# A Nanobody Against an Anti-Sigma Factor Antagonist

An arginine stands on a helix of this anti-sigma factor antagonist from Nonomuraea, a positive charge beside two tryptophans and a histidine. Together with a neighbouring, largely hydrophobic strand, these residues form the site that a designed nanobody addresses. All structures and binding outcomes described here come from computation, not experiment.

Target sequence: MNDSALIVGVSEEHGVLVVRLAGDLSWDNMTRWRSWLDTHLATDAKMPVLIDLSALAFLDSSGLASLITAHQRLQRAGVAMAFLHPGAPVTRWLRITGLEAHLPIFDTMDAAIPAVSSPPPPAWPRP

Starting nanobody: QVQLVESGGGSVQAGGSLRLSCAASGNTSSIYLIGWFRQGPGKEREGVASIYKDDGTAYYTDSVKGRFTISQDNAKNTIYLQMNSLKPEDTAMYFCAGTNLYILGGFIPEAMDYWGRGTQVTVSS

The predicted pose of the binder on its target:
């Protein structure tokens, strides 16, 4: 596998668009990844989105920023989005930086699906 | 179930051109990325060019940039590889491959779900 490659699998599960990431999400592929997000996670899509980070091998600050931006964009459009926990190396990085507090992250699909299938709560209390 | 059938291979002198075709049949709506790999004598299979079915974005390995062009005709479920300025090192069995994955950066043969049988391209000096 190319060290800088990002593999993106898309499926629908229980009315939720599941986007599974494997490999690296980093500055090396950020232009292609942001373009993919713009094309495939359009705000006029009506289905809730779940980003599965469990097979992700590497995540840097550019990759994390892209996930935060995508979540904010969809949240403003009323489209629910959540994330499944990455594997151990990425999880440790997120915890050390404290950046995981910006994302609705769940440990299991069983927890995530109900959370995104309900109407999304208001953003922050400042509309 | 997807079937991929390559055609257009053959022998050509260096500097010449060939156009490969890959006709897809079956459940082709499950293919998001389709492209060409090649395997030269004694070498591992390597990526050549790929195209995303939905937006037509194409990627090329460095050694073929400017010489090869991948394109698609969605009405015919067919992709093409136009190969110009051919060199002896382009000699290989060329395979069409497809997947329901998006691969951002590089070529990953192990991620392909469907493979054609291949078509031989031979470039003589």
């Amino acid at each position: 596998m190319n060290d800088s490659a990002l593999i993106v699998g898309v499926s629908e599960e229980h009315g939720v668009l599941v986007v599974r990431l494997a490999g690296d999400l980093s500055w090396d592929n950020m232009t292609r990844w942001r373009s993919w997000l713009d094309t495939h996670l359009a705000t006029d899509a009506k289905m809730p989105v779940l980003i599965d980070l469990s097979a992700l091998a590497f995540l840097d600050s550019s990759g994390l920023a892209s996930l935060i931006t995508a979540h904010q964009r969809l949240q403003r459009a009323g489209v629910a989005m959540a994330f499944l926990h990455p594997g151990a190396p990425v999880t440790r990085w997120l915890r050390i930086t404290g950046l995981e507090a910006h994302l609705p992250i769940f440990d299991t699909m069983d927890a995530a699906i109900p959370a995104v299938s309900s109407p999304p709560p208001p953003a922050w209390p400042r509309p | 179930q997807v079937q991929l059938v390559e055609s257009g291979g053959g022998s050509v002198q260096a500097g010449g051109s060939l156009r490969l075709s890959c006709a897809a049949s079956g459940n082709t709506s499950s293919i998001y990325l389709i492209g060409w790999f090649r395997q030269g004598p004694g070498k591992e299979r390597e990526g050549v060019a790929s195209i995303y079915k939905d937006d037509g974005t194409a990627y090329y390995t460095d050694s073929v940039k400017g010489r090869f062009t991948i394109s698609q005709d969605n009405a015919k479920n067919t992709i093409y590889l136009q190969m110009n300025s051919l060199k002896p090192e382009d000699t290989a069995m060329y395979f069409c491959a497809g997947t329901n994955l998006y691969i951002l950066g590089g070529f990953i043969p192990e991620a392909m779900d469907y493979w054609g049988r291949g078509t031989q391209v031979t470039v003589s000096s």

Residues are numbered sequentially along each chain, not by an antibody scheme. In the nanobody's CDR3 loop, Tyr102 and Leu104 form backbone hydrogen bonds with the target's Val8 and Leu6, while Leu101 and Ile108 rest against its Ile7. In CDR2, Asp54 hydrogen-bonds to the target's His40, and Tyr59 lies against that arginine, Arg32.

Every mutation is in the nanobody. Each mutant is built on the best design so far, called the baseline, and compared with it.

## Glutamate in place of Asp54 and Tyr59

With both glutamates applied, predicted binding is enhanced. Glu54 keeps the hydrogen bond to the target's His40, and Glu59 turns simple contact with its Arg32 into a salt bridge. Charge pairing is the likely benefit, though neither mutation is tested alone. This mutant becomes the baseline.

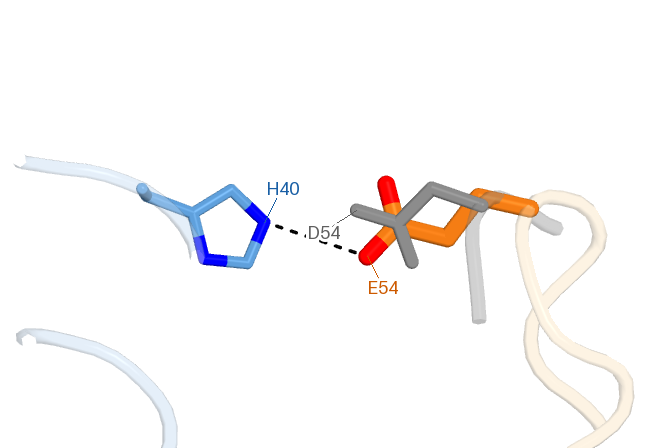
Glutamate (orange) in place of Asp54 (gray), with the target's His40 (blue). Only one of the repeated predictions is pictured each time, with dashes for its possible hydrogen bonds; the description keeps to bonds found in a majority of the models.

## Arginine in place of Lys53, asparagine in place of Gly105, valine in place of Phe107

Consider these three mutations together: they are predicted to hurt binding badly. Positions 53 and 107 have no lasting target contact before or after, and Asn105 gains a hydrogen bond to the target's Ser4. The contacts leave the loss unexplained, and the baseline stands.

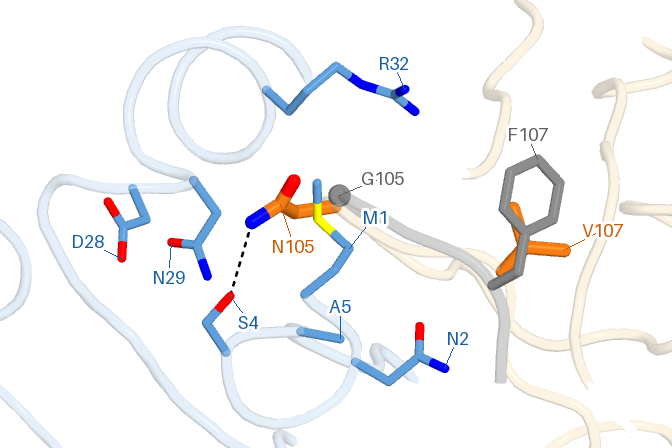
Asparagine in place of Gly105 and valine in place of Phe107, with target residues including Ser4, Ala5 and Arg32.

## Arginine in place of Glu59, phenylalanine in place of Leu101

This pair, compared with the baseline, is predicted to reduce affinity sharply and is dropped. Glu59 had paired with the target's Arg32 and Leu101 had touched its Ile7, but the mutant cannot be placed reliably. Repulsion between the arginines is plausible, although the bulkier phenylalanine may contribute.

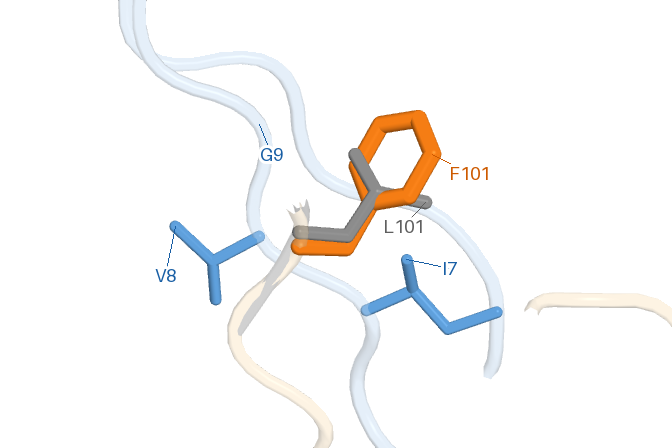
Phenylalanine in place of Leu101, with the target's Ile7, Val8 and Gly9.

## Isoleucine in place of Tyr102

Isoleucine at 102: a large predicted impairment, with no dependable bound arrangement. Tyrosine spans the target's Val10, Trp36 and His40 while its backbone pairs with Val8. A shorter, branched side chain probably cannot bridge strand and helix as the ring does, so tyrosine stays.

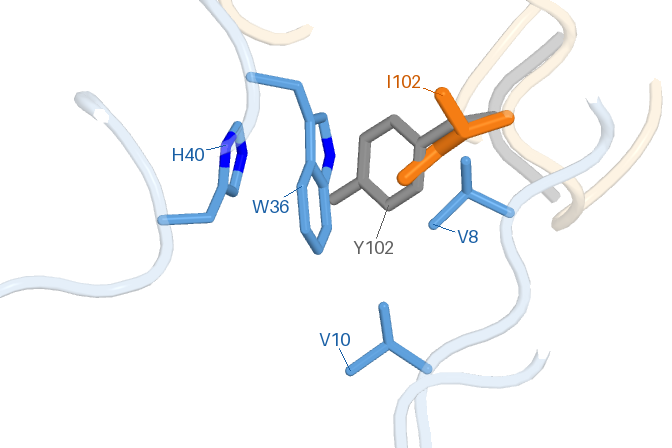
Isoleucine in place of Tyr102, with the target's Val8, Val10, Trp36 and His40.

## Aspartate in place of Gly105

With aspartate at 105, modelled binding is greatly reduced and the nanobody's placement becomes uncertain. Glycine, which is retained, only grazes the target's Ser4, Ala5 and Arg32. Despite the nearby positive charge, the loop may need glycine's small size or backbone freedom more than another acid.

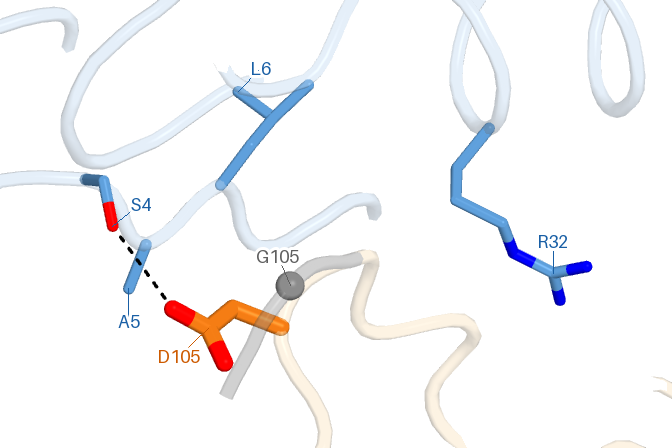
Aspartate in place of Gly105, with the target's Ser4, Ala5, Leu6 and Arg32.

## Valine in place of Leu104

Take valine at 104: it is expected to hurt binding severely, and no convincing complex emerges. Leucine nestles among the target's Leu6, Val8, Arg32, Trp33 and Trp36. Valine is also hydrophobic but one carbon shorter, and presumably cannot fill this pocket. Leucine stays.

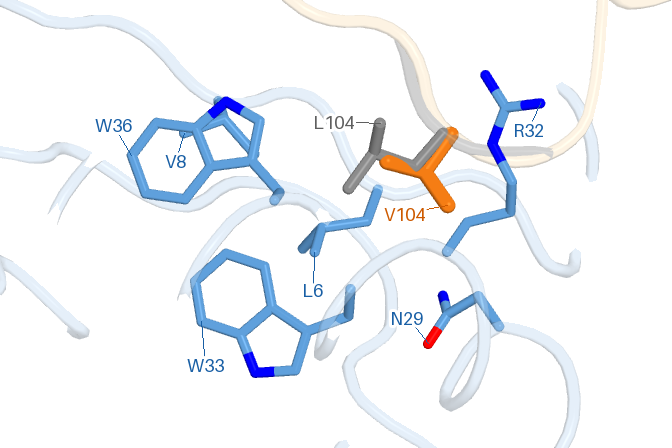
Valine in place of Leu104, with target residues including Leu6, Val8, Trp33 and Trp36.

## Leucine in place of Tyr52

Leucine at 52, compared with the baseline, is predicted to enhance affinity. Neither side chain touches the target consistently, but Glu59 now lies against the target's Arg32 as well as pairing with its charge. The smaller residue may help CDR2 settle. This mutant becomes the baseline.

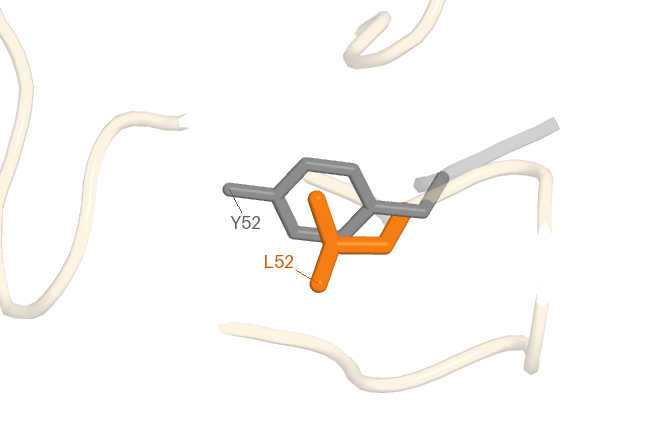
Leucine in place of Tyr52, with no target residue near enough to draw.

## Glutamate in place of Leu101, isoleucine in place of Leu104, valine in place of Ile108

These three together: a predicted impairment. Glu101 still meets the target's Ile7, but Ile104 trades contact with its Val8 for Trp36, and Val108 no longer reaches its Ala5. Thinner packing along that stretch may be the cost. None is kept.

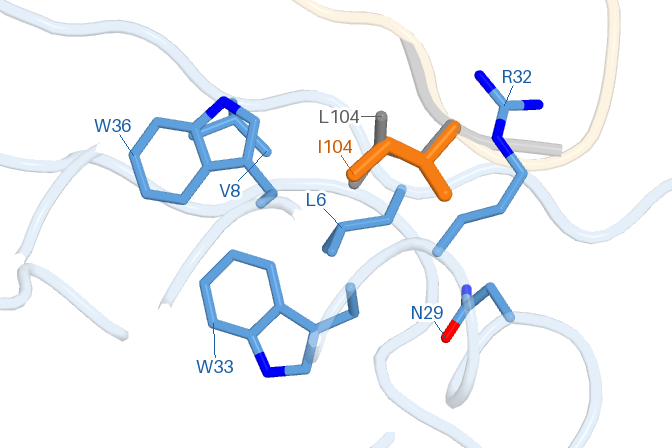
Isoleucine in place of Leu104, with target residues including Leu6, Val8 and Trp36.

## Tyrosine in place of Glu59, glutamate in place of Leu101, isoleucine in place of Leu104

With this trio applied, computed binding falls steeply, and the mutant finds no trustworthy position. Tyrosine cannot form Glu59's salt bridge to the target's Arg32, which may compound changes to the side chains covering its Ile7 and Val8. The baseline is unchanged.

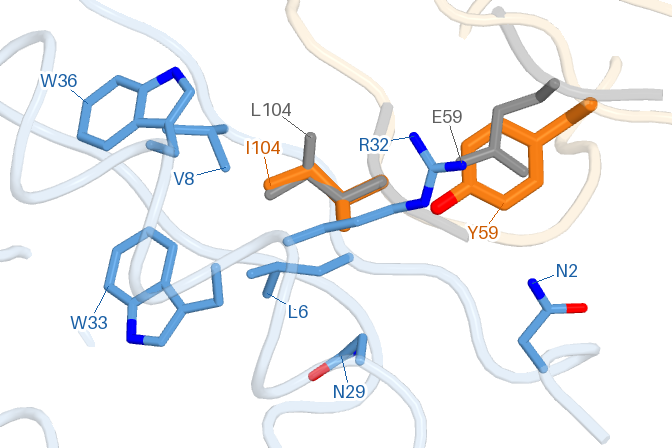
Isoleucine in place of Leu104 and tyrosine in place of Glu59, with target residues including Val8, Arg32 and Trp36.

## Glutamate in place of Leu101

Consider glutamate at 101 alone: it is predicted to hurt binding. Both side chains lean on the target's Ile7, but a carboxylate is probably a poorer neighbour for that hydrocarbon in this setting. The baseline keeps leucine.

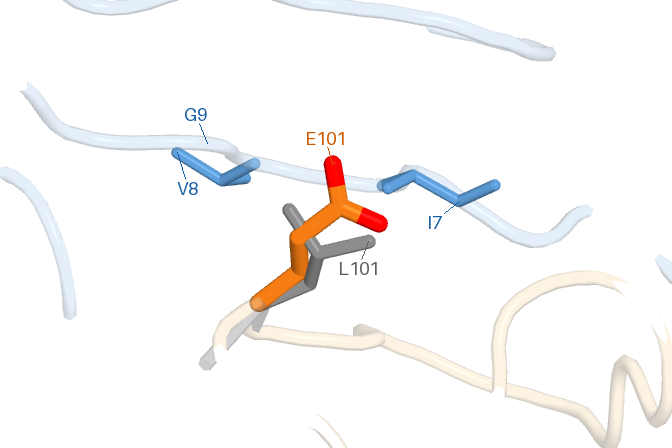
Glutamate in place of Leu101, with the target's Ile7, Val8 and Gly9.

## Threonine in place of Ile103

Threonine at 103, set against the baseline, is predicted to reduce affinity greatly, leaving no well-defined complex. Isoleucine merely brushes the target's Ala5 and Leu6, too little to explain the loss. It may instead steady the loop between Tyr102 and Leu104, and it is retained.

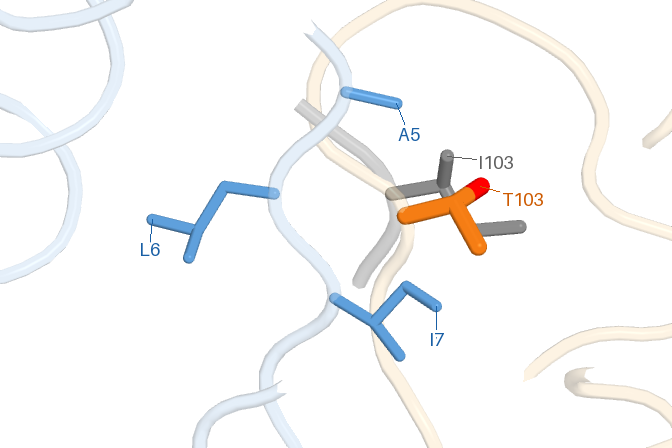
Threonine in place of Ile103, with the target's Ala5, Leu6 and Ile7.

## Glutamate in place of Leu101, isoleucine in place of Leu104

This pairing: a large computed impairment, and it is discarded. Glu101 still touches the target's Ile7, while Ile104 again gains its Trp36 and loses its Val8. Glutamate alone costs less, so isoleucine's branching near the backbone probably fits poorly. The contacts do not explain why the version that also carries Val108 suffers less.

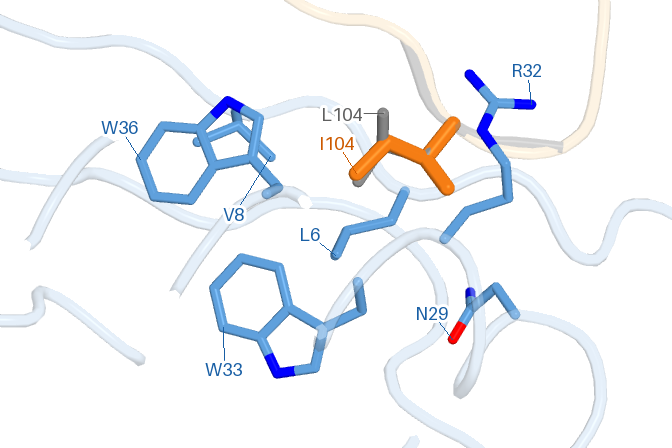
Isoleucine in place of Leu104, with target residues including Val8, Trp33 and Trp36.

## Asparagine in place of Gly105

With asparagine alone at 105, predicted binding is reduced. Where glycine skims the target's Ala5 and Arg32, asparagine also approaches its Ser4, Leu6, Asp28 and Asn29 without gripping any. Glu59 loses its packing against Arg32, suggesting that the added bulk disturbs the arginine. Glycine stays.

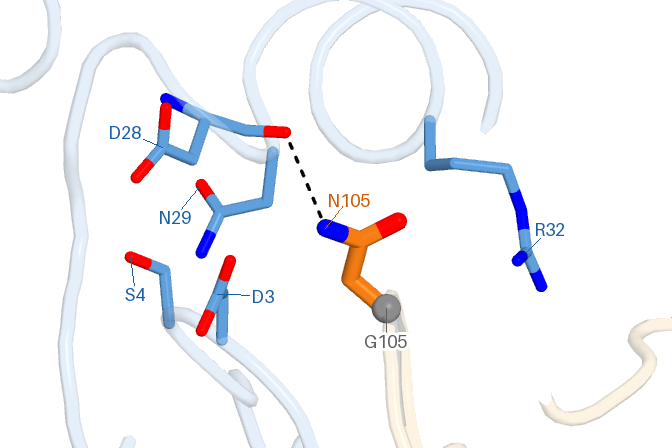
Asparagine in place of Gly105, with target residues including Ser4, Asn29 and Arg32.

## Methionine in place of Ile34, tyrosine in place of Glu59, glutamate in place of Leu101

Take these three mutations: they are expected to hurt binding badly and are set aside. Position 34, in CDR1, has no stable target contact either way, and Glu101 stays against the target's Ile7. Tyr59 touches its Arg32 without a salt bridge, plausibly why this mutant fares worse than Glu101 alone.

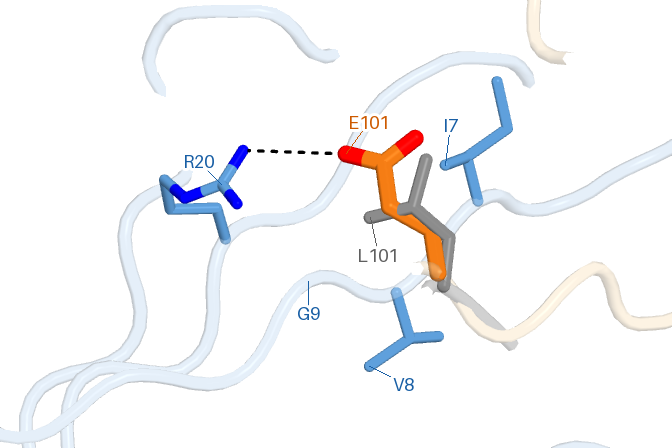
Glutamate in place of Leu101, with the target's Ile7, Val8, Gly9 and Arg20.

## Isoleucine in place of Gly105

Isoleucine at 105, compared with the baseline, is predicted to reduce affinity sharply. It gains contact with the target's Asn29, and Leu104 gains a backbone hydrogen bond to its Arg32. However, Glu59 stops packing against that arginine, and Ile108 leaves the target's Ala5. Making room for a side chain seems to cost more than it returns, so glycine remains.

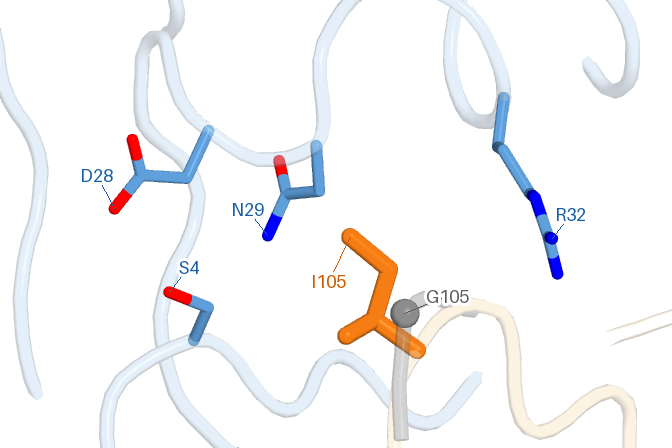
Isoleucine in place of Gly105, with the target's Ser4, Asp28, Asn29 and Arg32.

## Tyrosine in place of Leu104 and Gly106, valine in place of Phe107

This combination: a modelled impairment, not carried forward. Tyr104 keeps the backbone bond to the target's Leu6 and meets its Trp36, but misses its Val8 and Trp33. Tyr106 settles against the target's Asn2, which Phe107 had grazed and Val107 does not hold.

Elsewhere, Thr57 gains the target's Arg32 and Ile103 its Ile7, while Glu59 and Ile108 lose their packing. The interface appears to shift, perhaps to accommodate the new rings.

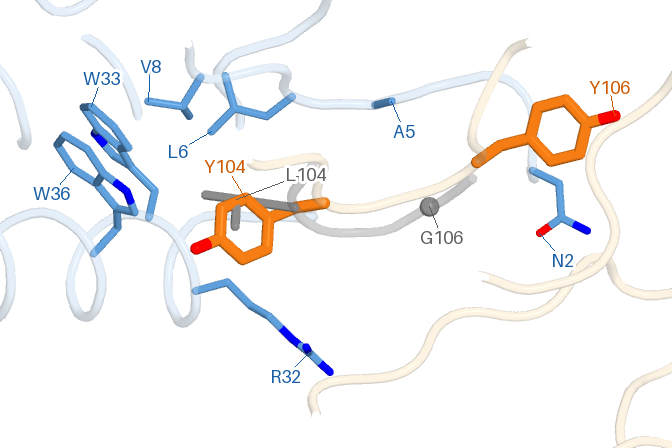
Tyrosine in place of Leu104 and Gly106, with target residues including Asn2, Leu6, Arg32 and Trp36.

## Threonine in place of Leu33, serine in place of Asn100, glutamate in place of Leu101

With these three applied, predicted binding is enhanced. Positions 33 and 100 make no persistent target contact before or after, and position 101 remains against the target's Ile7. Ile103 and Ala111 now join it there, and Ala58 gains a backbone hydrogen bond to the target's Arg32.

Since Glu101 alone is unfavorable, the smaller residues at 33 and 100, singly or together, probably let the loops seat differently. This mutant becomes the baseline.

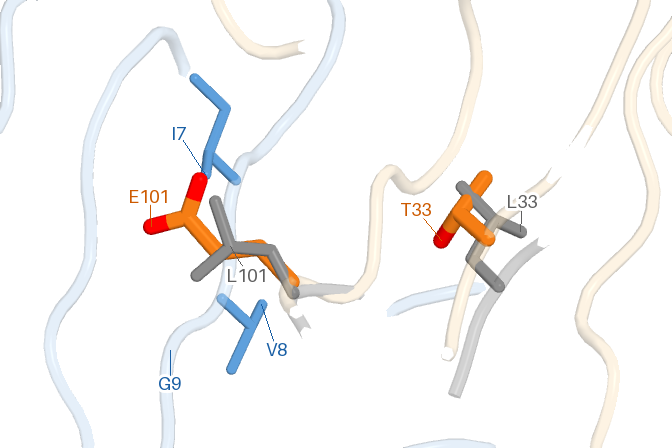
Glutamate in place of Leu101 and threonine in place of Leu33, with the target's Ile7, Val8 and Gly9.

## Tyrosine in place of Glu59, isoleucine in place of Leu104

Consider this pair: it is predicted to hurt binding severely. The target's Arg32 still touches position 59 but loses both the salt bridge and the bond from Ala58. Ile104 also misses the target's Val8 and Trp33. Both sets of losses probably matter, and the baseline holds.

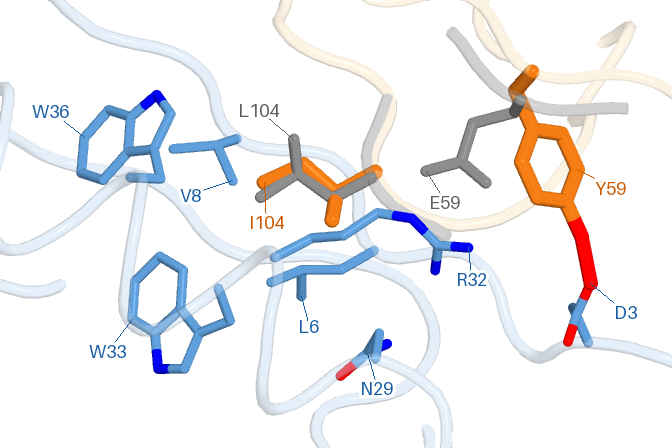
Isoleucine in place of Leu104 and tyrosine in place of Glu59, with target residues including Val8, Arg32 and Trp33.

## The resulting design

The best design overall carries Thr33, Leu52, Glu54, Glu59, Ser100 and Glu101. Its interface is modelled with confidence, and its predicted binding is far better than the starting nanobody's.

Final nanobody: QVQLVESGGGSVQAGGSLRLSCAASGNTSSIYTIGWFRQGPGKEREGVASILKEDGTAEYTDSVKGRFTISQDNAKNTIYLQMNSLKPEDTAMYFCAGTSEYILGGFIPEAMDYWGRGTQVTVSS

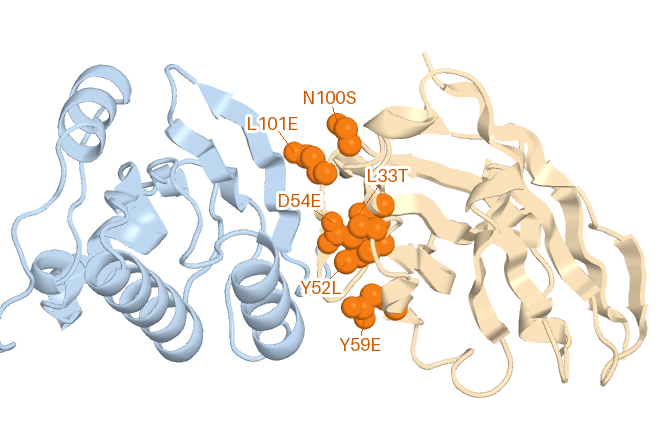
The whole final complex, with the target pale blue, the nanobody pale orange and side chains that differ from the start as orange spheres.

## What this target wants from a binder

The predictions favor a CDR3 that pairs its backbone with the target's Leu6 and Val8. Tyrosine at 102 spans the target's Val10, Trp36 and His40, and leucine at 104 fills the pocket between strand and helix. Nonpolar side chains at 103, 108 and 111 surround the target's Ile7, and position 105 is best left as glycine.

In CDR2, they favor glutamate at 59, opposite the target's Arg32, and an acidic hydrogen-bond partner at 54 for its His40. Smaller residues away from the contact surface can also help, as leucine does at 52. Glutamate at 101 is part of an improvement only alongside Thr33 and Ser100.

The predictions argue against isoleucine at 102, threonine at 103, valine or isoleucine at 104, and added bulk at 105. They also discourage giving up the negative charge at 59: every mutant that does so fares far worse, although each carries other mutations too.